Editing a minibinder against a sigma-70 family RNA polymerase sigma factor

The target is a sigma-70 family RNA polymerase sigma factor from unclassified Fulvivirgaceae, possibly just one domain of it.

Target sequence: MKLHSVIKINKLITAETNRGKFSDKQHQPESKESGNRYSDLELWQMFKKGHEGAFSIIYNNFFDIMVSYGHIFTHDKELIKDCIQDLFIDLRSSRNLSDTDSIKFYLLKGLKWKLAKYIRKSQSFVSLADKHTAILTFEVSHEFRLINHQLESDRRSKLSQIMNDIAPRQKECIYYFYYQGFSYKEIAAIMKLRSVKSARNLLYKAIKSLKRQLER

Starting binder: MIKLSKEEIIELEAFLLFLGEFVDDDEGIEKIRKAIKLLKSGDGNEEEAIKLIIEVVERIRRKRR

Predicted complex (target, then binder):
């Protein structure tokens, strides 16, 4: 990877997270505290103590992001909303929540596990932390491809083929790293990988795989 | 005319950002930015966005040959 490309990638990611003109509330830096001046850790600690204002701020700032994230796992918007509600009920009733300095990561991780649990109960599907699960799986959307195939030009068919050649766990890692901006430590945690090195290696393998594919 | 689900839009945005690893010029970066903008703007822009994504892929292929 060329040094210039690394700089361009960082600039592109930063512009996407800072502008937000076409992504409403995906980015939530400290500057999103227009009504308050609290860091994520401070806001989370207030939430843990039962402050209703902190709950409202967190819910309003992250609800849309959570709905969008949930759609990766299911088309059922009502299920996503129910799992978000259940998550916040659990979090508000818990006496022993861990501290976090990234509320977005904490909430998306919690929602992932709520959805995986619900889907497993209703569909006999194994946990997303299991062997060939991927959150951004075309397996979850294989019905989707069949249903929508008739609406697509040759361009969509070619693009779908390229994307389907990326392994599901690699797609999940790509999503967390590039779209959500998670660190390798956070990726390892949400994907239940053995180590930070495992997360880095998974992304590295995804890069090498696509590089080989594009050279053909 | 095609319509993309929310899942497809998210997957394409993640893929476009990932393609940034392989783009080393301002024109390619601008195509990525434009494609993301079209995906976020919604209805009526999906076909153009897909066209741009494929152009980025083909640009990368030409440079790596």
């Amino acid at each position: 990877m060329k040094l210039h490309s690394v700089i361009k990638i960082n600039k592109l990611i930063t512009a996407e997270t800072n502008r937000g003109k076409f992504s409403d509330k995906q980015h939530q830096p400290e500057s999103k505290e227009s009504g308050n001046r609290y860091s994520d850790l401070e806001l989370w600690q207030m939430f843990k103590k039962g402050h209703e204002g902190a709950f409202s701020i967190i819910y309003n700032n992250f609800f849309d992001i959570m709905v969008s994230y949930g759609h990766i796992f299911t088309h059922d918007k009502e299920l996503i909303k129910d799992c978000i509600q259940d998550l916040f009920i659990d979090l508000r009733s818990s006496r022993n929540l861990s501290d976090t300095d990234s509320i977005k990561f904490y909430l998306l991780k919690g929602l992932k596990w709520k959805l995986a649990k619900y889907i497993r109960k209703s569909q006999s599907f194994v946990s997303l932390a299991d062997k060939h699960t991927a959150i951004l799986t075309f397996e979850v959307s294989h019905e989707f491809r069949l249903i929508n195939h008739q609406l697509e030009s040759d361009r969509r068919s070619k693009l779908s083929q390229i994307m389907n050649d990326i392994a599901p766990r690699q797609k999940e890692c790509i999503y967390y790293f590039y779209y959500q901006g998670f660190s390798y430590k956070e990726i390892a945690a949400i994907m239940k990988l053995r180590s930070v090195k495992s997360a880095r290696n998974l992304l590295y393998k995804a890069i090498k795989s696509l590089k080989r594919q594009l050279e053909r | 005319m095609i319509k993309l689900s929310k899942e497809e839009i998210i997957e394409l945005e993640a893929f476009l950002l990932f393609l940034g690893e392989f783009v080393d010029d301002d024109e390619g970066i601008e195509k990525i930015r434009k494609a993301i903008k079209l995906l976020k703007s919604g209805d009526g822009n999906e076909e153009e966005a897909i066209k741009l994504i494929i152009e980025v892929v083909e640009r990368i292929r030409r440079k790596r040959r």

Nothing here was measured; both the structures and the outcomes are computed predictions.

Step 1 is Glu8→Leu + Ile10→Thr + Phe22→Lys, all in the binder's first helix. Glu8 rests on the target's Phe144, Ile10 on its Ser68, Tyr175 and Tyr179, and Phe22 on its Ile207, Leu210 and Lys211. The variant is predicted to associate far less readily than the incumbent, here the starting design. No reliable pose emerges. Putting a lysine against greasy residues and another lysine is a plausible cause, but the edits can't be separated.

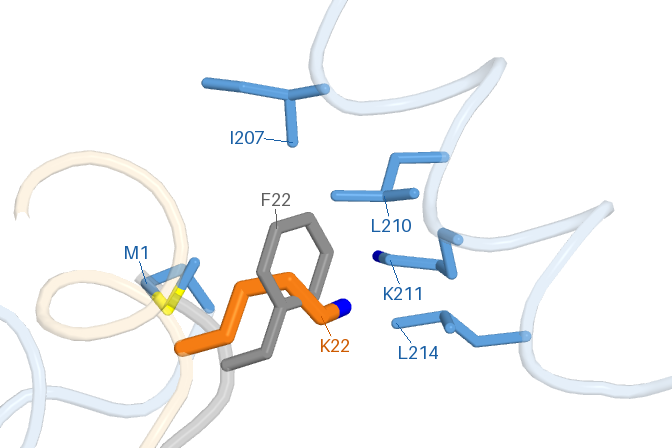
Phe22→Lys overlaid on the incumbent's pose near target Ile207, Leu210 and Lys211, with the old side chain gray, the new one orange and target residues blue. Each close-up shows one of several predicted models, with close polar atoms joined by dashes; the discussion ignores those that don't recur across predictions.

Step 2 is Lys40→Gly, in the second helix, where the lysine has no consistent contact with the target. Predicted affinity falls sharply relative to the incumbent, and the binder finds no convincing position. Glycine may destabilize the helix, but the contacts offer no explanation.

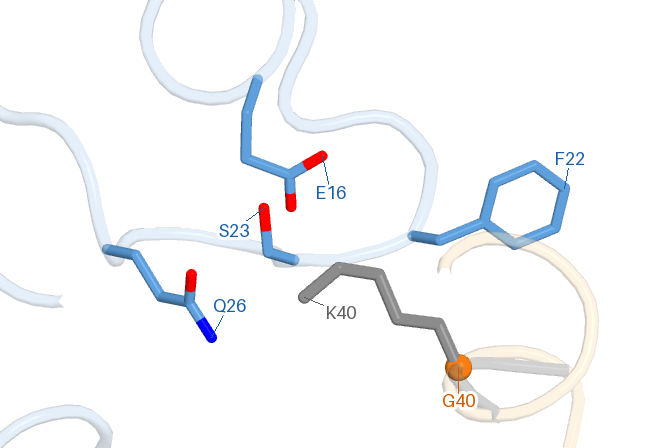
Lys40→Gly overlaid on the incumbent's pose near target Glu16, Phe22, Ser23 and Gln26.

Step 3 is Glu7→Gln + Lys40→Phe + Ile50→Val. Glu7 lies against the target's His71, Lys40 has no regular partner, and Ile50, in the third helix, grazes target Arg156 and Leu159. With these edits, the complex is expected to form much less readily. The pose is uncertain, so blame is hard to assign, though Lys40 is again involved.

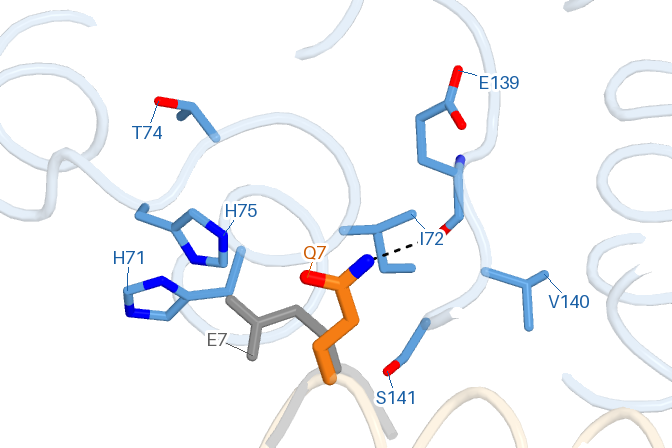
Glu7→Gln with target His71, Ile72, Thr74 and His75.

Step 4 is Lys40→Leu, alone at that same non-contacting position. This variant is modelled as associating far less readily than the incumbent, with no dependable pose. Leucine is a good helix former, so glycine's flexibility can't be the whole story at this position. The lysine's charge or polarity may matter.

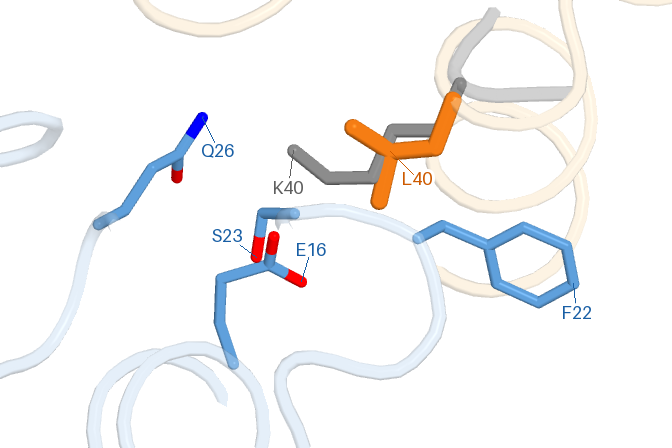
Lys40→Leu overlaid on the incumbent's pose near target Glu16, Phe22, Ser23 and Gln26.

Step 5 is Glu11→Phe + Leu17→Phe + Glu21→Phe, along the first helix. Glu11 touches the target's Phe138 and Met163, while Leu17 and Glu21 both lean on its Tyr178. Glu21 also hydrogen-bonds to that tyrosine and touches target Met1. Computed affinity decreases steeply.

The new rings do find partners: Phe11 adds the target's Lys171, Phe17 its Ile13 and Tyr179, and Phe21 its Val6. But the hydrogen bond is gone and the binder shifts. Its Leu19 and Val57 reach target Leu214, while its Glu7, Glu8 and Ile10 lose target His71, Phe144 and Tyr179, respectively. The combined bulk probably unseats the start of the helix.

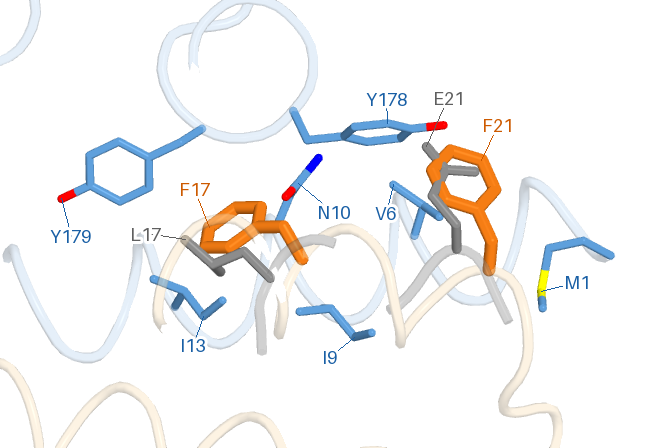
Glu21→Phe and Leu17→Phe with target Val6, Ile13, Tyr178 and Tyr179.

Step 6 is Arg61→Leu, in the third helix, where the arginine lies on the target's Leu214. If the binder takes this edit, the complex should form far less readily, according to the prediction. No trustworthy pose remains. Leucine against leucine sounds compatible, so the arginine's reach or polar tip presumably contributes something.

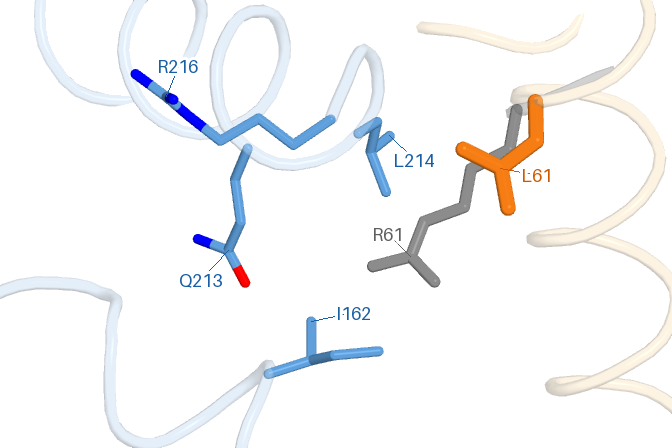
Arg61→Leu overlaid on the incumbent's pose near target Ile162, Gln213, Leu214 and Arg216.

Step 7 is Asp24→Ala, in the loop after the first helix, where the aspartate only brushes the target's Ser5. The variant is predicted to associate about as readily as the incumbent, and is not kept. Ala24 makes no lasting contact. Binder Leu17 gains target Ile9, binder Ile29 leaves target Lys8, and binder Arg64 loses both its packing on target Glu215 and its like-charge approach to target Lys211. These changes may roughly cancel.

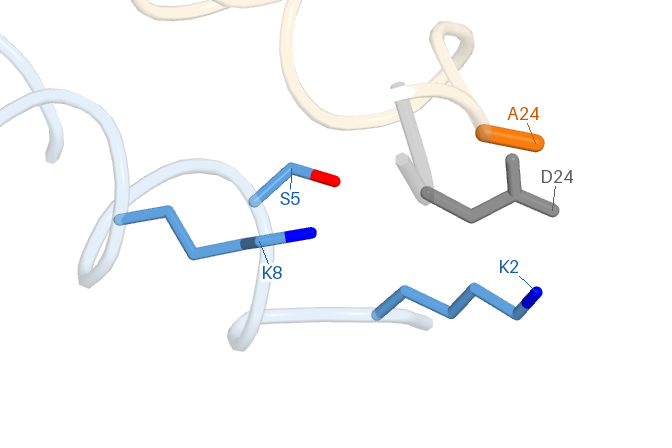
Asp24→Ala with target Lys2, Ser5 and Lys8.

Step 8 is Ile10→Phe + Glu13→Ser + Leu17→His. These first-helix residues cover the target's tyrosines: Ile10 meets Tyr175 and Tyr179 as well as Ser68, Glu13 meets Tyr179, and Leu17 meets Tyr178. Modelled affinity drops a long way, and the placement becomes unreliable. Reshaping so much of this face may spoil the fit, though no single edit is implicated.

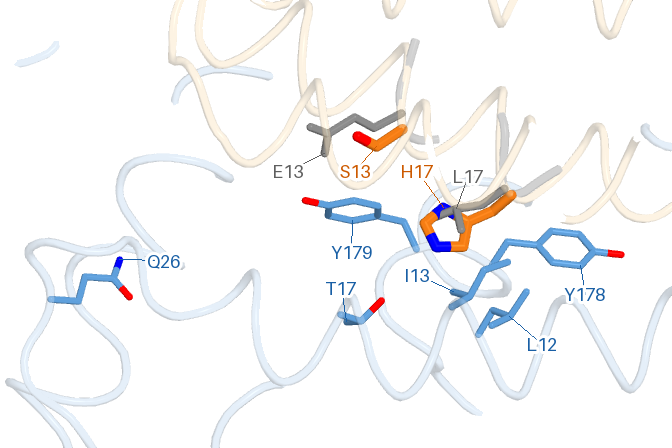
Leu17→His and Glu13→Ser with target Ile13, Tyr178 and Tyr179.

Step 9 is Phe15→Ile, in the middle of the first helix. The ring sits among the target's Leu159, Ile162, Met163 and Ile166. After this edit, the complex is predicted to form much less readily, without a settled pose. Isoleucine is hydrophobic too, but shorter and branched near the backbone, so it probably can't fill the same space.

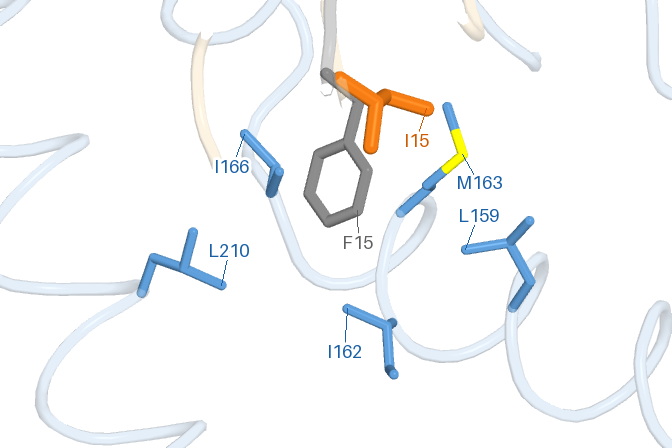
Phe15→Ile overlaid on the incumbent's pose near target Leu159, Ile162, Met163 and Ile166.

Step 10 is Lys40→Phe by itself, replacing a side chain with no steady hold on the target. The variant is expected to associate far less readily than the incumbent, and again has no credible pose. This edit alone could therefore account for step 3. Glycine, leucine and phenylalanine all remove a positive charge, which may be the common thread, although no contact shows why.

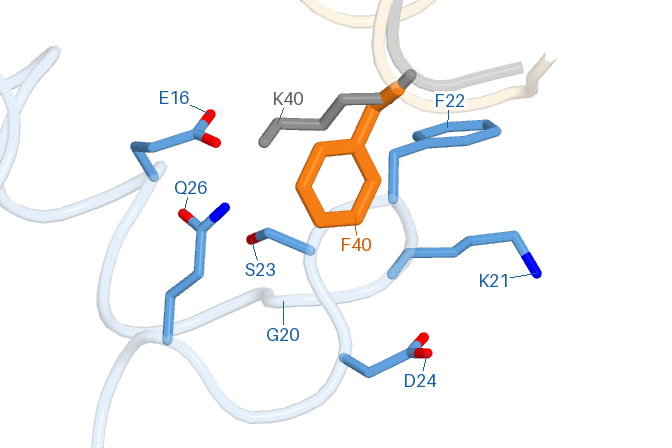
Lys40→Phe overlaid on the incumbent's pose near target Glu16, Lys21, Phe22 and Gln26.

Step 11 is Val23→Gln, in the loop after the first helix. Val23 makes a backbone hydrogen bond to the target's Ser5. Predicted affinity decreases greatly, and the docking is uncertain. Glutamine offers the same backbone groups, so the valine side chain may be helping to shape the loop.

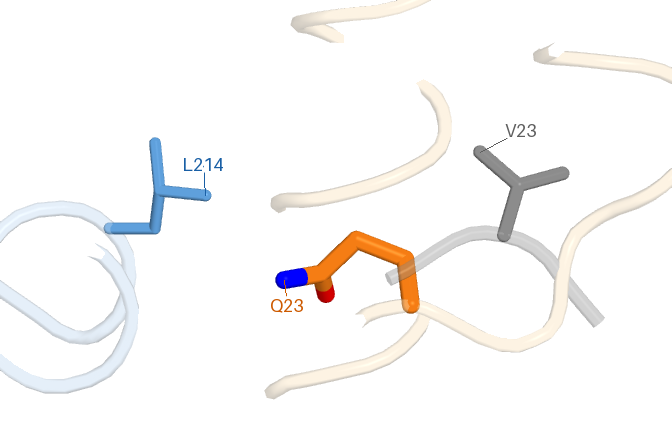
Val23→Gln overlaid on the incumbent's pose, with target Leu214.

Step 12 is Leu12→Met + Leu19→Tyr + Gly20→Leu, all in the first helix. Leu12 rests on the target's Met163, Leu19 skims its Leu210, and Gly20 skims its Ser5 and Ile9. With these edits, the modelled complex forms far less readily. There is no firm pose to inspect, but crowding from the larger residues at 19 and 20 is one possibility.

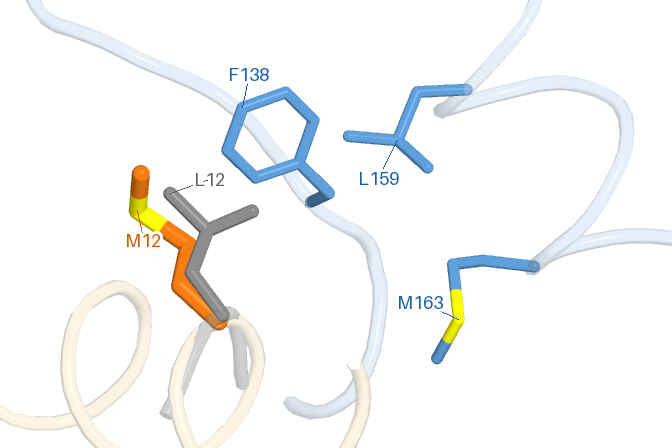
Leu12→Met with target Phe138, Leu159 and Met163.

Step 13 is Ala14→Met. This small first-helix residue only just reaches the target's Ile174, Tyr175, Tyr178 and Tyr179. The variant is predicted to associate more readily, and becomes the incumbent. Met14 nestles against target Lys171, Ile174, Tyr175 and Tyr179, and binder Arg33 picks up target Glu16. The likely reason is that a flexible, nonpolar side chain fills room that alanine leaves empty.

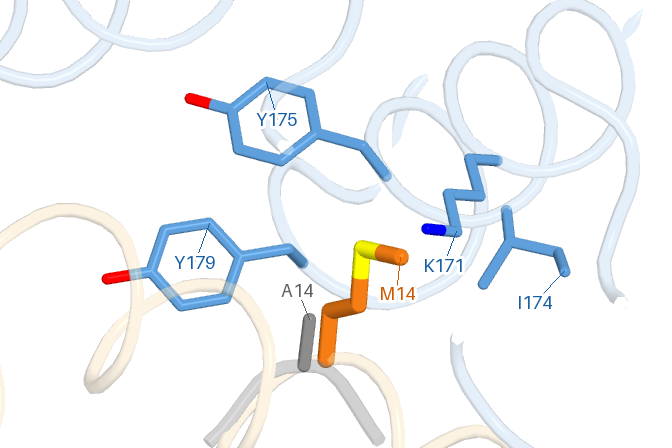
Ala14→Met with target Lys171, Ile174, Tyr175 and Tyr179.

Step 14 is Ile2→Leu, in the binder's N-terminal loop, where the isoleucine lightly touches the target's Arg156. Computed affinity is essentially maintained, and the incumbent stays. Leu2 grazes target Ile147 instead, and binder Arg33 loses its packing on target Glu16. This position seems too peripheral for such a conservative swap to matter.

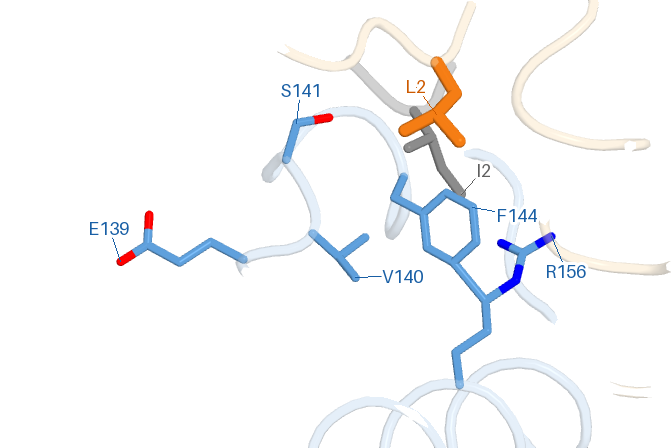
Ile2→Leu with target Val140, Phe144 and Arg156.

Step 15 is Leu17→Gly. In the incumbent, this first-helix leucine covers the target's Tyr178 and Tyr179. Following the edit, the complex is expected to form far less readily, with no well-defined pose. Glycine leaves nothing to lay on the tyrosines and may also loosen the helix.

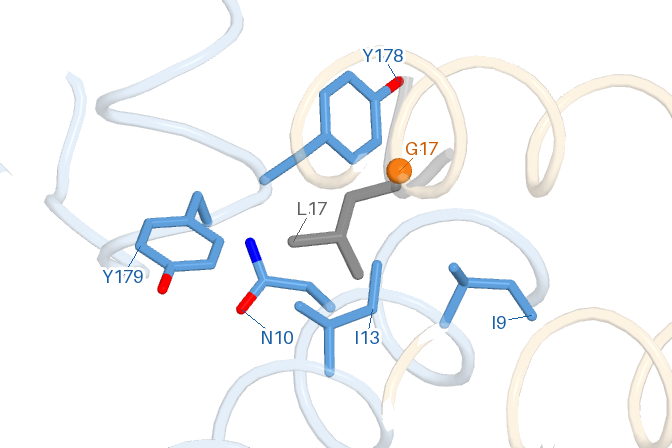
Leu17→Gly with target Ile9, Ile13, Tyr178 and Tyr179.

Step 16 is Glu11→Gln + Leu17→Arg + Phe18→Ala, again in the first helix. Glu11 now touches the target's Met163 and forms a salt bridge with its Lys171. Leu17 lies on target Tyr178 and Tyr179, and Phe18 sits among target Ile174, Tyr178, Ala206, Ile207 and Leu210. The variant is modelled as associating more readily than the incumbent, and all three edits are carried forward.

Gln11 moves to target Ile135, while Arg17 and Ala18 both contact target Tyr178. The binder's Leu19 and Val57 gain target Leu214, and its Ile50 gains target Arg156. Against that, the salt bridge goes, binder Glu7 and Glu13 lose hydrogen bonds to target His71 and Tyr179, and binder Phe15 leaves target Ile166. Removing the Phe18 ring may let the first and third helices settle better, but no variant isolates that edit.

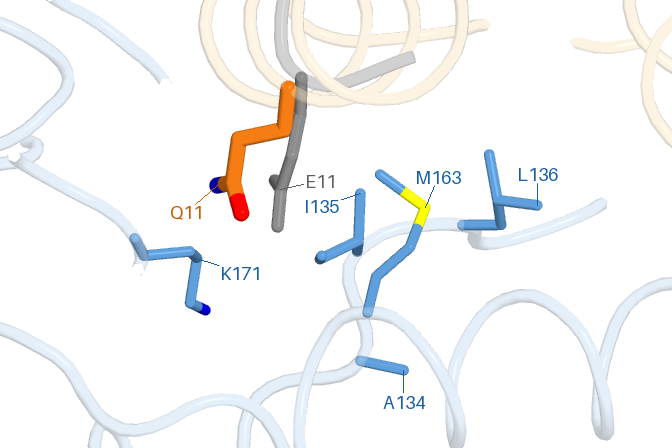
Glu11→Gln with target Ile135, Met163 and Lys171.

Step 17 is Ser41→Asp, at a second-helix position with no regular target contact. Predicted affinity holds about level with the incumbent's, so the edit is not adopted. Asp41 does form a salt bridge with the target's Lys21, but such a pair at the rim probably gains little over contact with water.

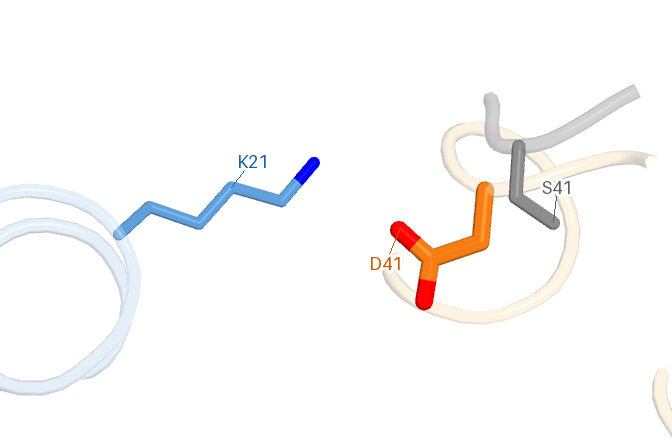
Ser41→Asp with target Lys21.

Step 18 is Glu13→Ile + Lys40→Arg + Glu55→Asp, one edit in each helix. Glu13 rests on the target's Tyr179, Lys40 now grazes its Lys21, and Glu55 has no consistent partner. With these edits, the complex is predicted to form much less readily. None of the new side chains holds a steady contact, and the binder shifts. Its Met14 loses target Lys171, and its Phe15 trades target Leu159 and Ile162 for that lysine. Displacing these anchors is the likely cost. Arginine preserves the charge at 40, so either charge isn't enough there or the other edits are responsible.

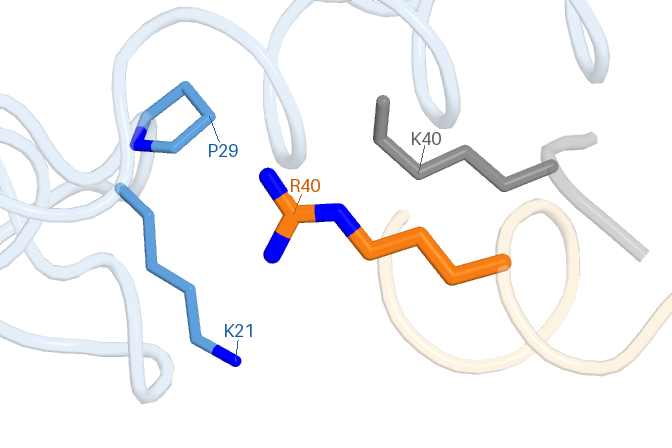
Lys40→Arg with target Lys21 and Pro29.

The best design overall is the one from step 16, carrying Glu11→Gln + Ala14→Met + Leu17→Arg + Phe18→Ala. It is predicted to bind far better than the start, with a confidently modelled interface.

Final binder: MIKLSKEEIIQLEMFLRALGEFVDDDEGIEKIRKAIKLLKSGDGNEEEAIKLIIEVVERIRRKRR

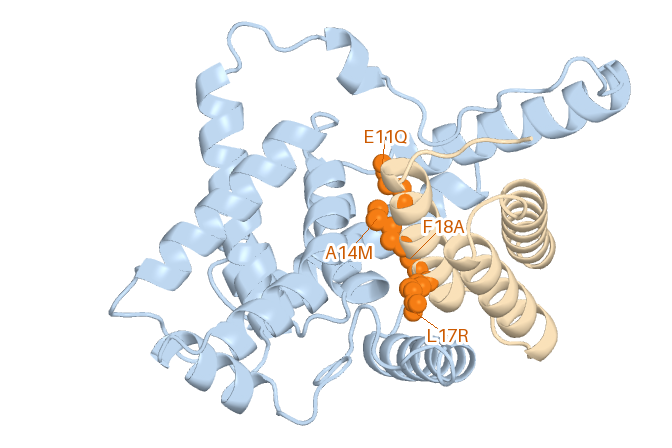
The whole final complex, with the target pale blue, the binder pale orange and side chains that differ from the start as orange spheres.

For this target, the predictions favor a first helix with well-fitted nonpolar anchors. That means a flexible methionine at 14 against the target's Lys171, Ile174 and Tyr175, and an aromatic ring at 15 against its Leu159, Ile162, Met163 and Leu210. Binder Phe22 covers target Ile207, Leu210, Lys211 and Leu214, though it was never edited alone. The target's Tyr175, Tyr178 and Tyr179 are met by binder Ile10, Glu13, Arg17, Ala18 and Glu21, the last supplying a hydrogen bond to Tyr178. The long side chain at 17 and small one at 18 are favored as a set with Gln11.

In the third helix, the best model places binder Ile50, Ile53, Ile54 and Val57 along the target's Arg155, Arg156, Leu159 and Leu214. Binder Glu58 pairs with target Arg155, and binder Arg61 hydrogen-bonds to the backbone of target Leu214 and Arg216. From the second helix, Arg33 pairs with target Glu16.

The predictions argue against isoleucine at binder position 15, glycine at 17, glutamine at 23, leucine at 61, and phenylalanines at 11, 17 and 21 together. They also favor leaving Lys40 alone, despite how little it touches. Edits tried at the binder's edges, at 2, 24 and 41, make little computed difference, even when they add a salt bridge.